Changing a minibinder against a Dictyobacter DUF488 protein

The target is a DUF488 domain-containing protein from Dictyobacter. The binding site combines its N-terminal strands and loops with a neighboring helix, offering hydrophobic side chains and exposed backbone.

Target: MSDVLATPAGTFLYPIGYAAPGSENLVLSLMYSYPQALLLDVRLRARSRWFPAWNRRALEARWGTRYIHEPRFGNVNYQYPRRPIELADPDAVVPWAASLLQQGYHLLVLCACKDYLRCHRKVVVERIYQRCLEGVHDASNRTD

Starting binder, 74 residues on a two-helix frame: QNFDFSGFSDEEKAKILLKAANVLFQFIQQLGKSMEETGDDSPASKKLYNQKQKQLSKMFDEYEKYLAKAKAEQ

Folding the sequences together gives this model.
Amino acid sequence: MSDVLATPAGTFLYPIGYAAPGSENLVLSLMYSYPQALLLDVRLRARSRWFPAWNRRALEARWGTRYIHEPRFGNVNYQYPRRPIELADPDAVVPWAASLLQQGYHLLVLCACKDYLRCHRKVVVERIYQRCLEGVHDASNRTD
Amino acid sequence: QNFDFSGFSDEEKAKILLKAANVLFQFIQQLGKSMEETGDDSPASKKLYNQKQKQLSKMFDEYEKYLAKAKAEQ
């Protein structure tokens, strides 16, 4: 029910699958209401045959620099749904995404699937969120 | 207060604000739950929580404003 993950920096991660009903209006609402929100596209290929408004060029035209396509979060098996989820190079970009959240940016984590529990965006969001928590933990464990 | 609502009707603005307010409400619930579970009683975390509650109240006020304007036009 609640898909929001609240980070210790006071920012949020919000996973969105554009195949889910109402996703366009949700992205619109969040991007307009939260000026520091970024649309982070975690598809291996930012392309949709059925929904051209979700192609990379359409999203770039609409959101400009507030749209980021990061294919290193992508599922290399996206064409083969019976294969396991395998992120392309998440270790290279998880710290970067967590640093955006620490800097005050919210992240709308976008993929195609409507089922969050079976989508690679769940893996992505959980990895980024855990990195945010580890940063706080490390800081609180340090002595003066 | 700096939402870019250019080109939206009052009804569309109300819908946009309600959806965003629901997300902020969920954020606040998660933040409060996390603070409780980790024992975080710091002034900084309390201040953040209160700031988000204030933001939510403002969003609901704006929502009600646009909702009333949209109803007056029916």

All structures and binding effects here are computed, not measured, and may be mistaken.

The starting design is the current lead, and the first mutant is Q55N. Binder Q55, in the second helix, only grazes target Y34. Per the run, Q55N appears to compromise predicted binding severely. No reliable pose emerges, and so faint a contact doesn't explain why.

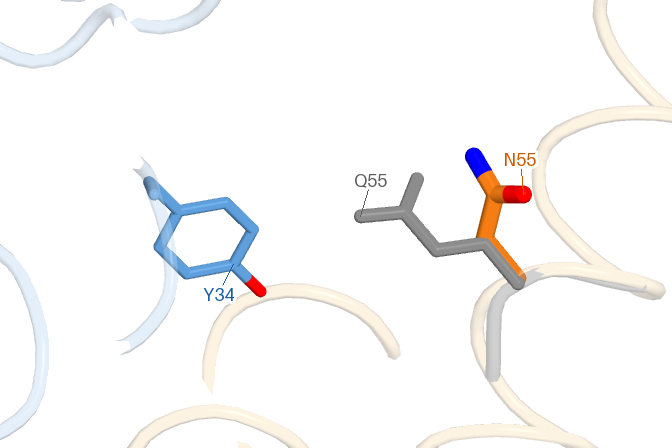
Q55N near target Y34, with the old side chain gray, the new one orange and target residues blue. Only one of the repeated predictions is pictured each time, with dashes for its possible hydrogen bonds; the text counts only contacts that most of the models share.

Next is D4W+F27T. Binder D4 brushes target Y32, while F27, in the first helix, covers target V4, A6, G10, T11 and F12. Carrying both, the binder is predicted to interact far more weakly than the current lead, and finds no convincing pose. Polar threonine may suit that greasy patch poorly, but the tryptophan could also be responsible.

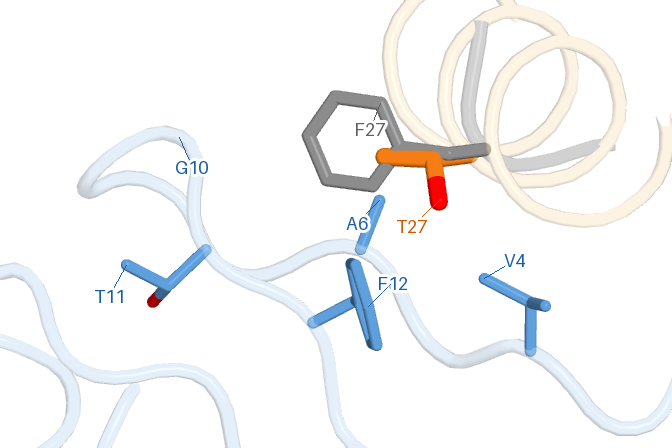
F27T laid onto the earlier pose, with target V4, A6, G10, T11 and F12.

L48V shortens a second-helix residue resting on target G10. Under L48V, predicted affinity moves downward. Valine makes no lasting contact, probably for lack of reach. Binder Q30 leaves target A6 and hydrogen-bonds to S2, and binder Q1 meets target P35.

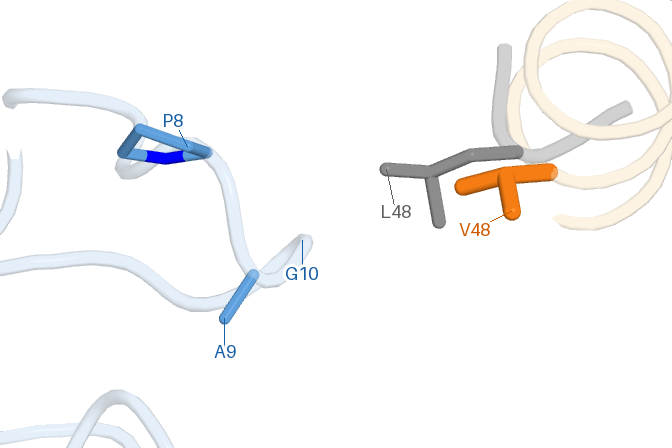
L48V beside target P8, A9 and G10.

D4P+Q26V changes the binder's light contact with target Y32 and the glutamine that hydrogen-bonds to target S2. The computed verdict is strongly detrimental, with no dependable pose. Valine cannot make that side-chain bond and proline restricts the loop, so either might be the cause.

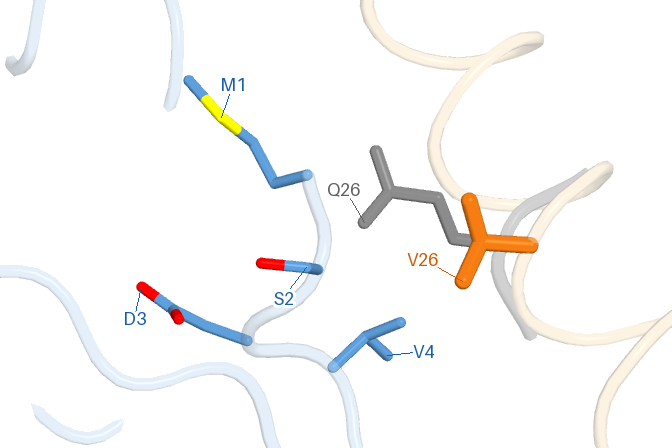
Q26V beside target M1, S2, D3 and V4.

In F3Y+L48A, binder F3 starts against target S33 and L48 against target G10. My guess from the prediction is that the pair weakens binding greatly. The model cannot place the binder with confidence. Shortening L48 again is a plausible cause, though the tyrosine's part is unknown.

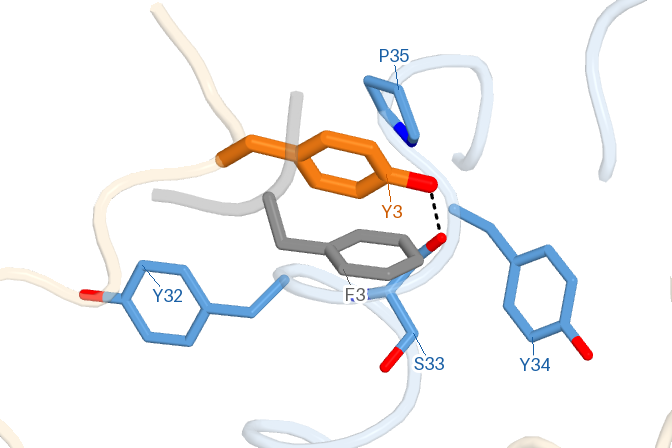
F3Y beside target Y32, S33, Y34 and P35.

I16L+K19R alters the first helix, where I16 touches target S29 and K19 lies along target N25, L26 and S29. In the calculations, the pair appears to compromise binding. The binder docks differently and neither new residue holds a contact, suggesting that shape matters here even when chemistry is conserved.

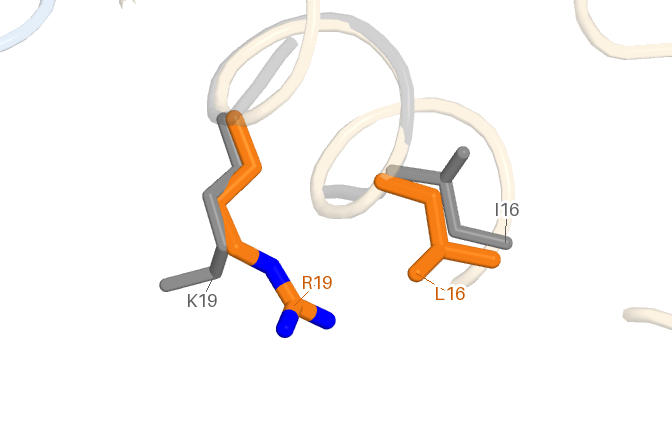
I16L+K19R, with the old binder laid onto the new pose.

F8Y adds a hydroxyl to a binder loop ring that sits on target L28 and Y32. With it, the modelled interaction is weaker than the current lead's. The pose shifts: tyrosine meets target P8, L133 and H137 and hydrogen-bonds to the L133 backbone, while binder K19, A20 and Q30 lose contacts. The new bond apparently doesn't repay those losses.

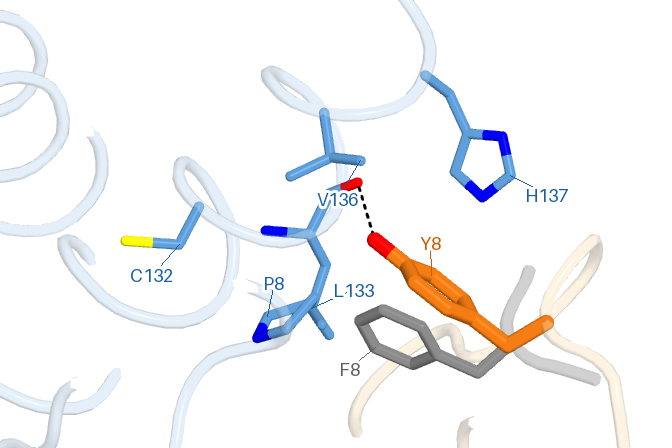
F8Y with target P8, C132, L133, V136 and H137, the old binder laid onto the new pose.

K19T+L24K replaces the binder lysine spanning target N25, L26 and S29, and a leucine that skims target Y34. Predicted affinity moves downward. T19 keeps only S29, and K24 leans on Y34. Either the reduced coverage or the newly placed charge could be the cost.

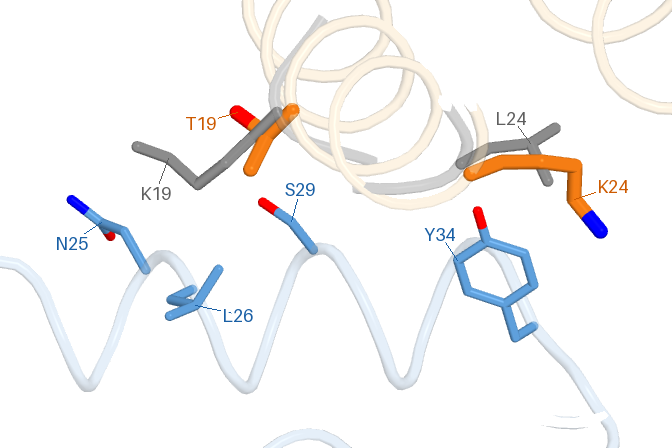
K19T+L24K with target N25, L26, S29 and Y34.

L31M changes a first-helix residue with no consistent target contact. The modelled verdict is detrimental. Methionine makes none either, yet the binder sits differently, a result the contacts leave unexplained.

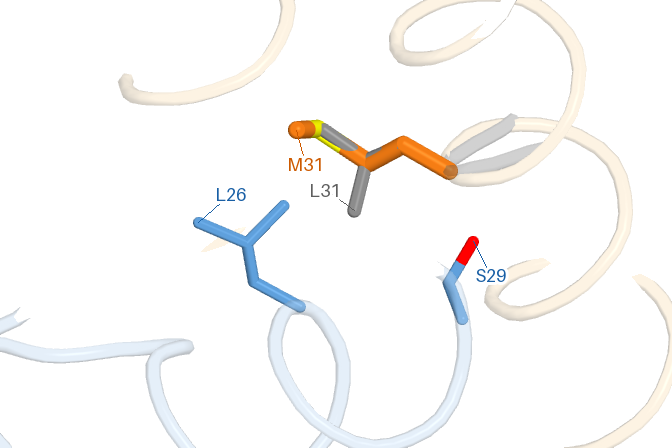
L31M with target L26 and S29, the old binder laid onto the new pose.

S34R changes another first-helix residue with no regular partner. Going by the model, I expect that it strengthens binding. Arginine hydrogen-bonds to target Y129 and the backbone of A6 and T7, probably because its long, donor-rich side chain reaches where serine cannot. This mutant becomes the current lead.

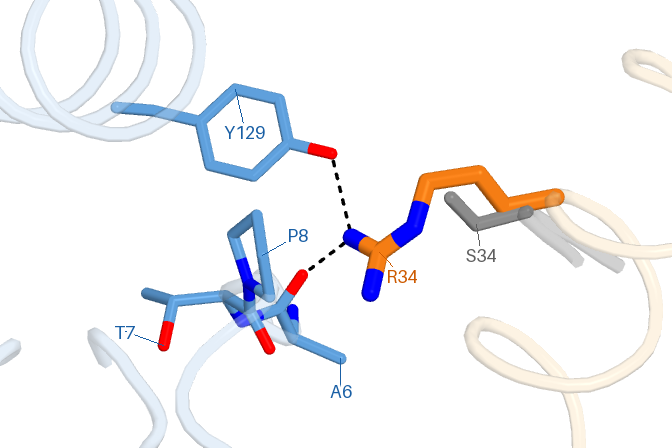
S34R with target A6, T7, P8 and Y129.

E37S removes a charge farther along that helix, where the glutamate has no stable hold on the target. Per the run, its predicted effect is about neutral. Serine also stays out of the interface, which likely explains the indifference, and E37 is kept.

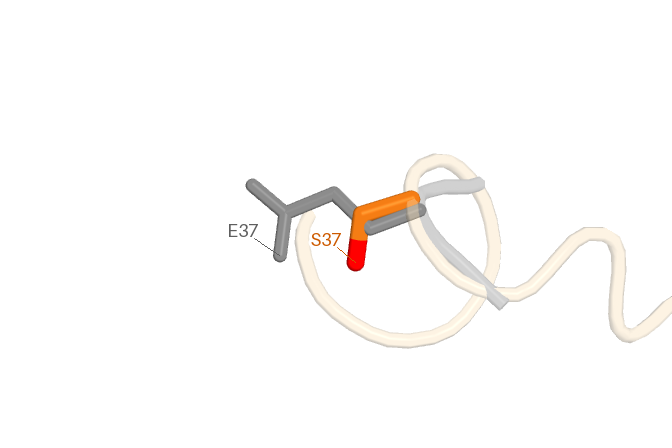
E37S on the binder.

L48V returns, now alongside R34, with the leucine still on target G10. Carrying it, the binder is expected to hold more weakly than the current lead. Valine scarcely reaches G10. Glycine offers no side chain, so the binder presumably has to supply the length.

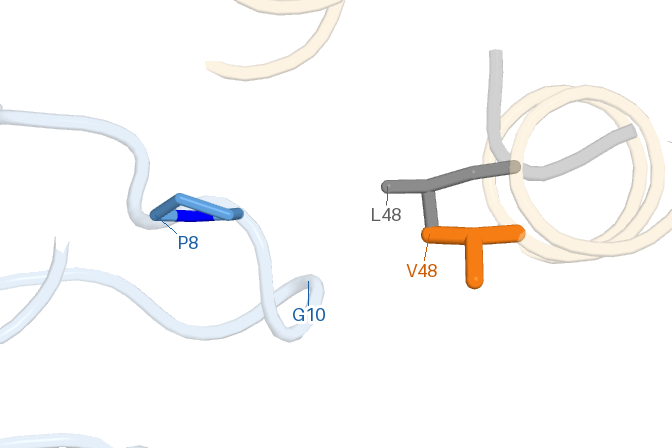
L48V beside target P8 and G10.

In K19T+D61K, binder K19 starts on target L26 and S29, while D61, in the second helix, has no steady partner. Under this pair, computed affinity moves upward. T19 touches just S29 and K61 stays clear, so contacts don't explain the gain. K19T earlier lost ground with a different companion and background, and neither change can take the credit alone. Both join the current lead.

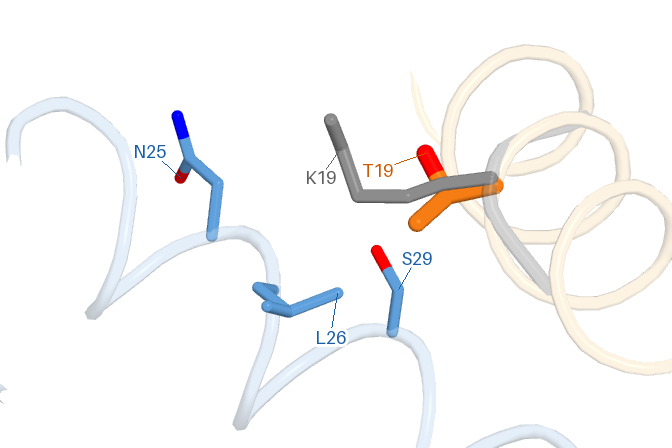
K19T with target N25, L26 and S29.

F27V shrinks the binder ring lying on target A6, G10, T11 and F12. The predicted verdict is beneficial. Valine keeps A6 and F12, while binder L31 gains target G10 and L48 gains A9. A compact hydrophobic group seems to let its neighbors settle closer. Similarly sized threonine fared badly, but it is polar and came with D4W. V27 joins the current lead.

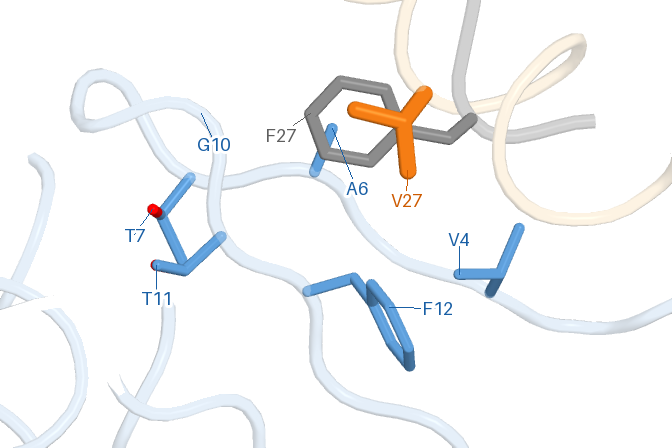
F27V with target V4, A6, T7, G10, T11 and F12.

A20I enlarges a binder alanine that nestles against target Y34, sharing a backbone hydrogen bond with it. My reading of the prediction is that this weakens binding sharply. Isoleucine keeps Y34 and adds target S29 and S33, but binder T19, V23 and L48 lose target S29, L30 and A9, respectively. The bulk probably props the surfaces apart.

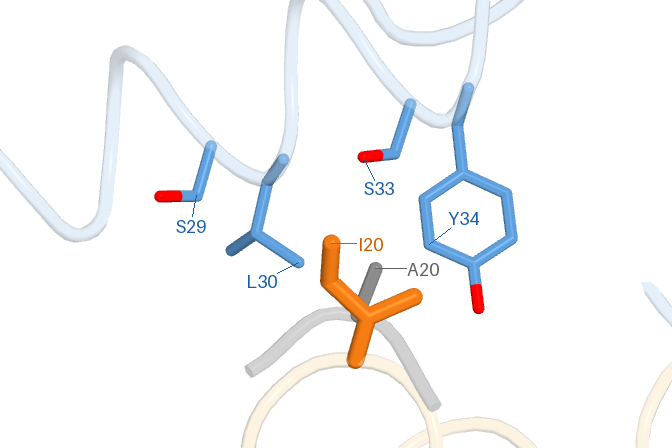
A20I with target S29, L30, S33 and Y34.

M59L changes a second-helix residue that also rests on target Y34. In the model, it appears to be roughly neutral. Leucine only just touches the ring, suggesting that close packing here adds little. M59 stays.

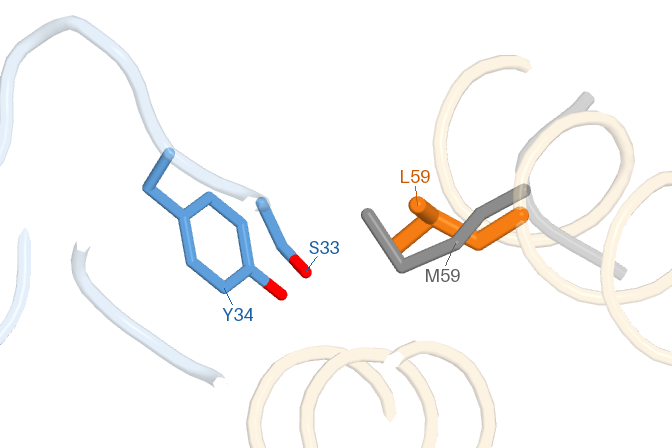
M59L with target S33 and Y34.

F5N+I16T swaps two binder hydrophobes for polar residues. Both touch target Y32, and I16 also touches S29. Carrying the pair, the binder forms a far weaker predicted interaction than the current lead. Both positions lose their contacts and the pose changes, plausibly because Y32 loses its nonpolar cover.

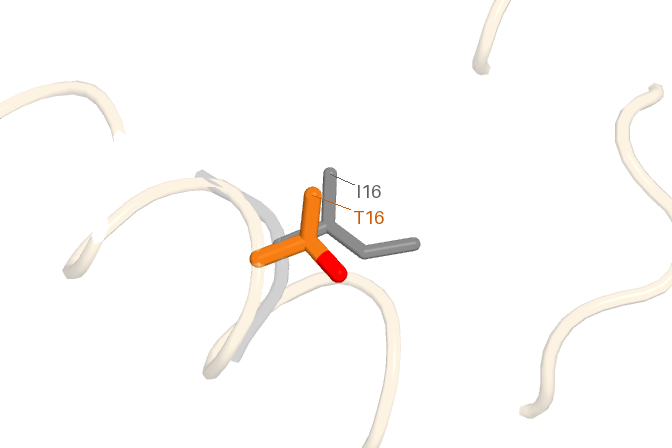
I16T, with the old binder laid onto the new pose.

F5Q changes only the binder loop ring on target Y32. Under F5Q, expected affinity drops steeply. Glutamine holds no contact and the binder again docks elsewhere. Replacing this ring alone is enough for a large loss, which suggests that it anchors the loop.

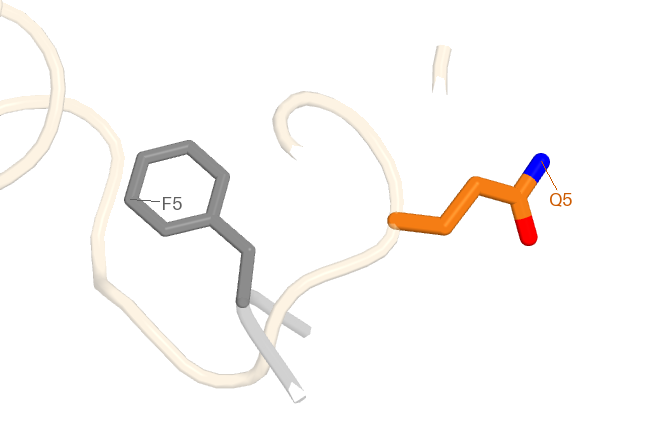
F5Q, with the old binder laid onto the new pose.

Q30L replaces a binder glutamine that touches target A6 and hydrogen-bonds to the backbone of V4 and A6. The computed verdict is essentially inconsequential. Leucine lies against target V4, L5 and A6, while binder I16 gains target L28 and L31 gains A6. Added packing seems to offset the lost bonds, and Q30 stays.

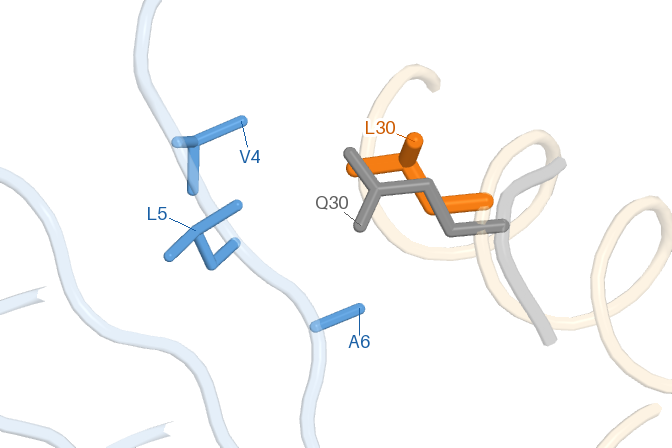
Q30L with target V4, L5 and A6.

The best design is K19T+F27V+S34R+D61K, predicted to bind far better than the start, with a confidently modelled interface.

Final binder: QNFDFSGFSDEEKAKILLTAANVLFQVIQQLGKRMEETGDDSPASKKLYNQKQKQLSKMFKEYEKYLAKAKAEQ

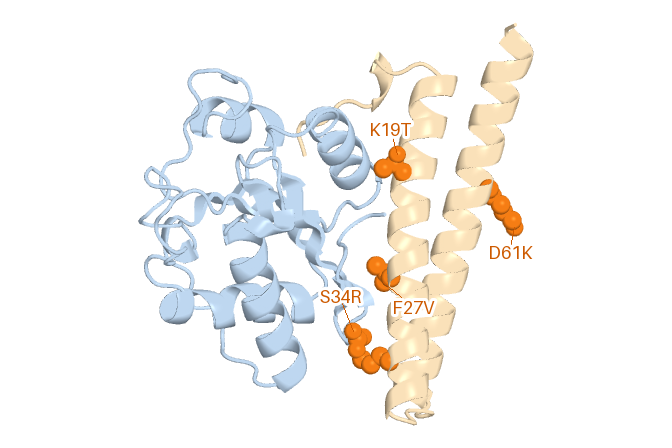
The final complex, target pale blue and binder pale orange, with side chains that differ from the start as orange spheres.

The predictions favor hydrophobic cover for the target's helix. Binder F3, F5, F8 and I16 gather around target L28 and Y32, with the clearest case for phenylalanine at 5 and 8. Target Y34 suits a small alanine at binder position 20, while binder V23 fits against target F12, Y14 and L30.

Along the target's N-terminal stretch, they favor compact valine at binder position 27 and leucines at 31 and 48 against target G10. Binder Q26 and K52 hydrogen-bond to target S2 and G10, and position 30 accepts glutamine or leucine. Arginine is favored at binder position 34, although its hydrogen bonds are not among the final model's steady contacts. T19 and K61 are supported only as a pair.

The changes to avoid, on these predictions, are polar replacements for binder F5, a hydroxyl on F8, bulk at 20 and a shorter side chain at 48. Q55N and L31M are also disfavored, even though neither position had much contact with the target when it was changed.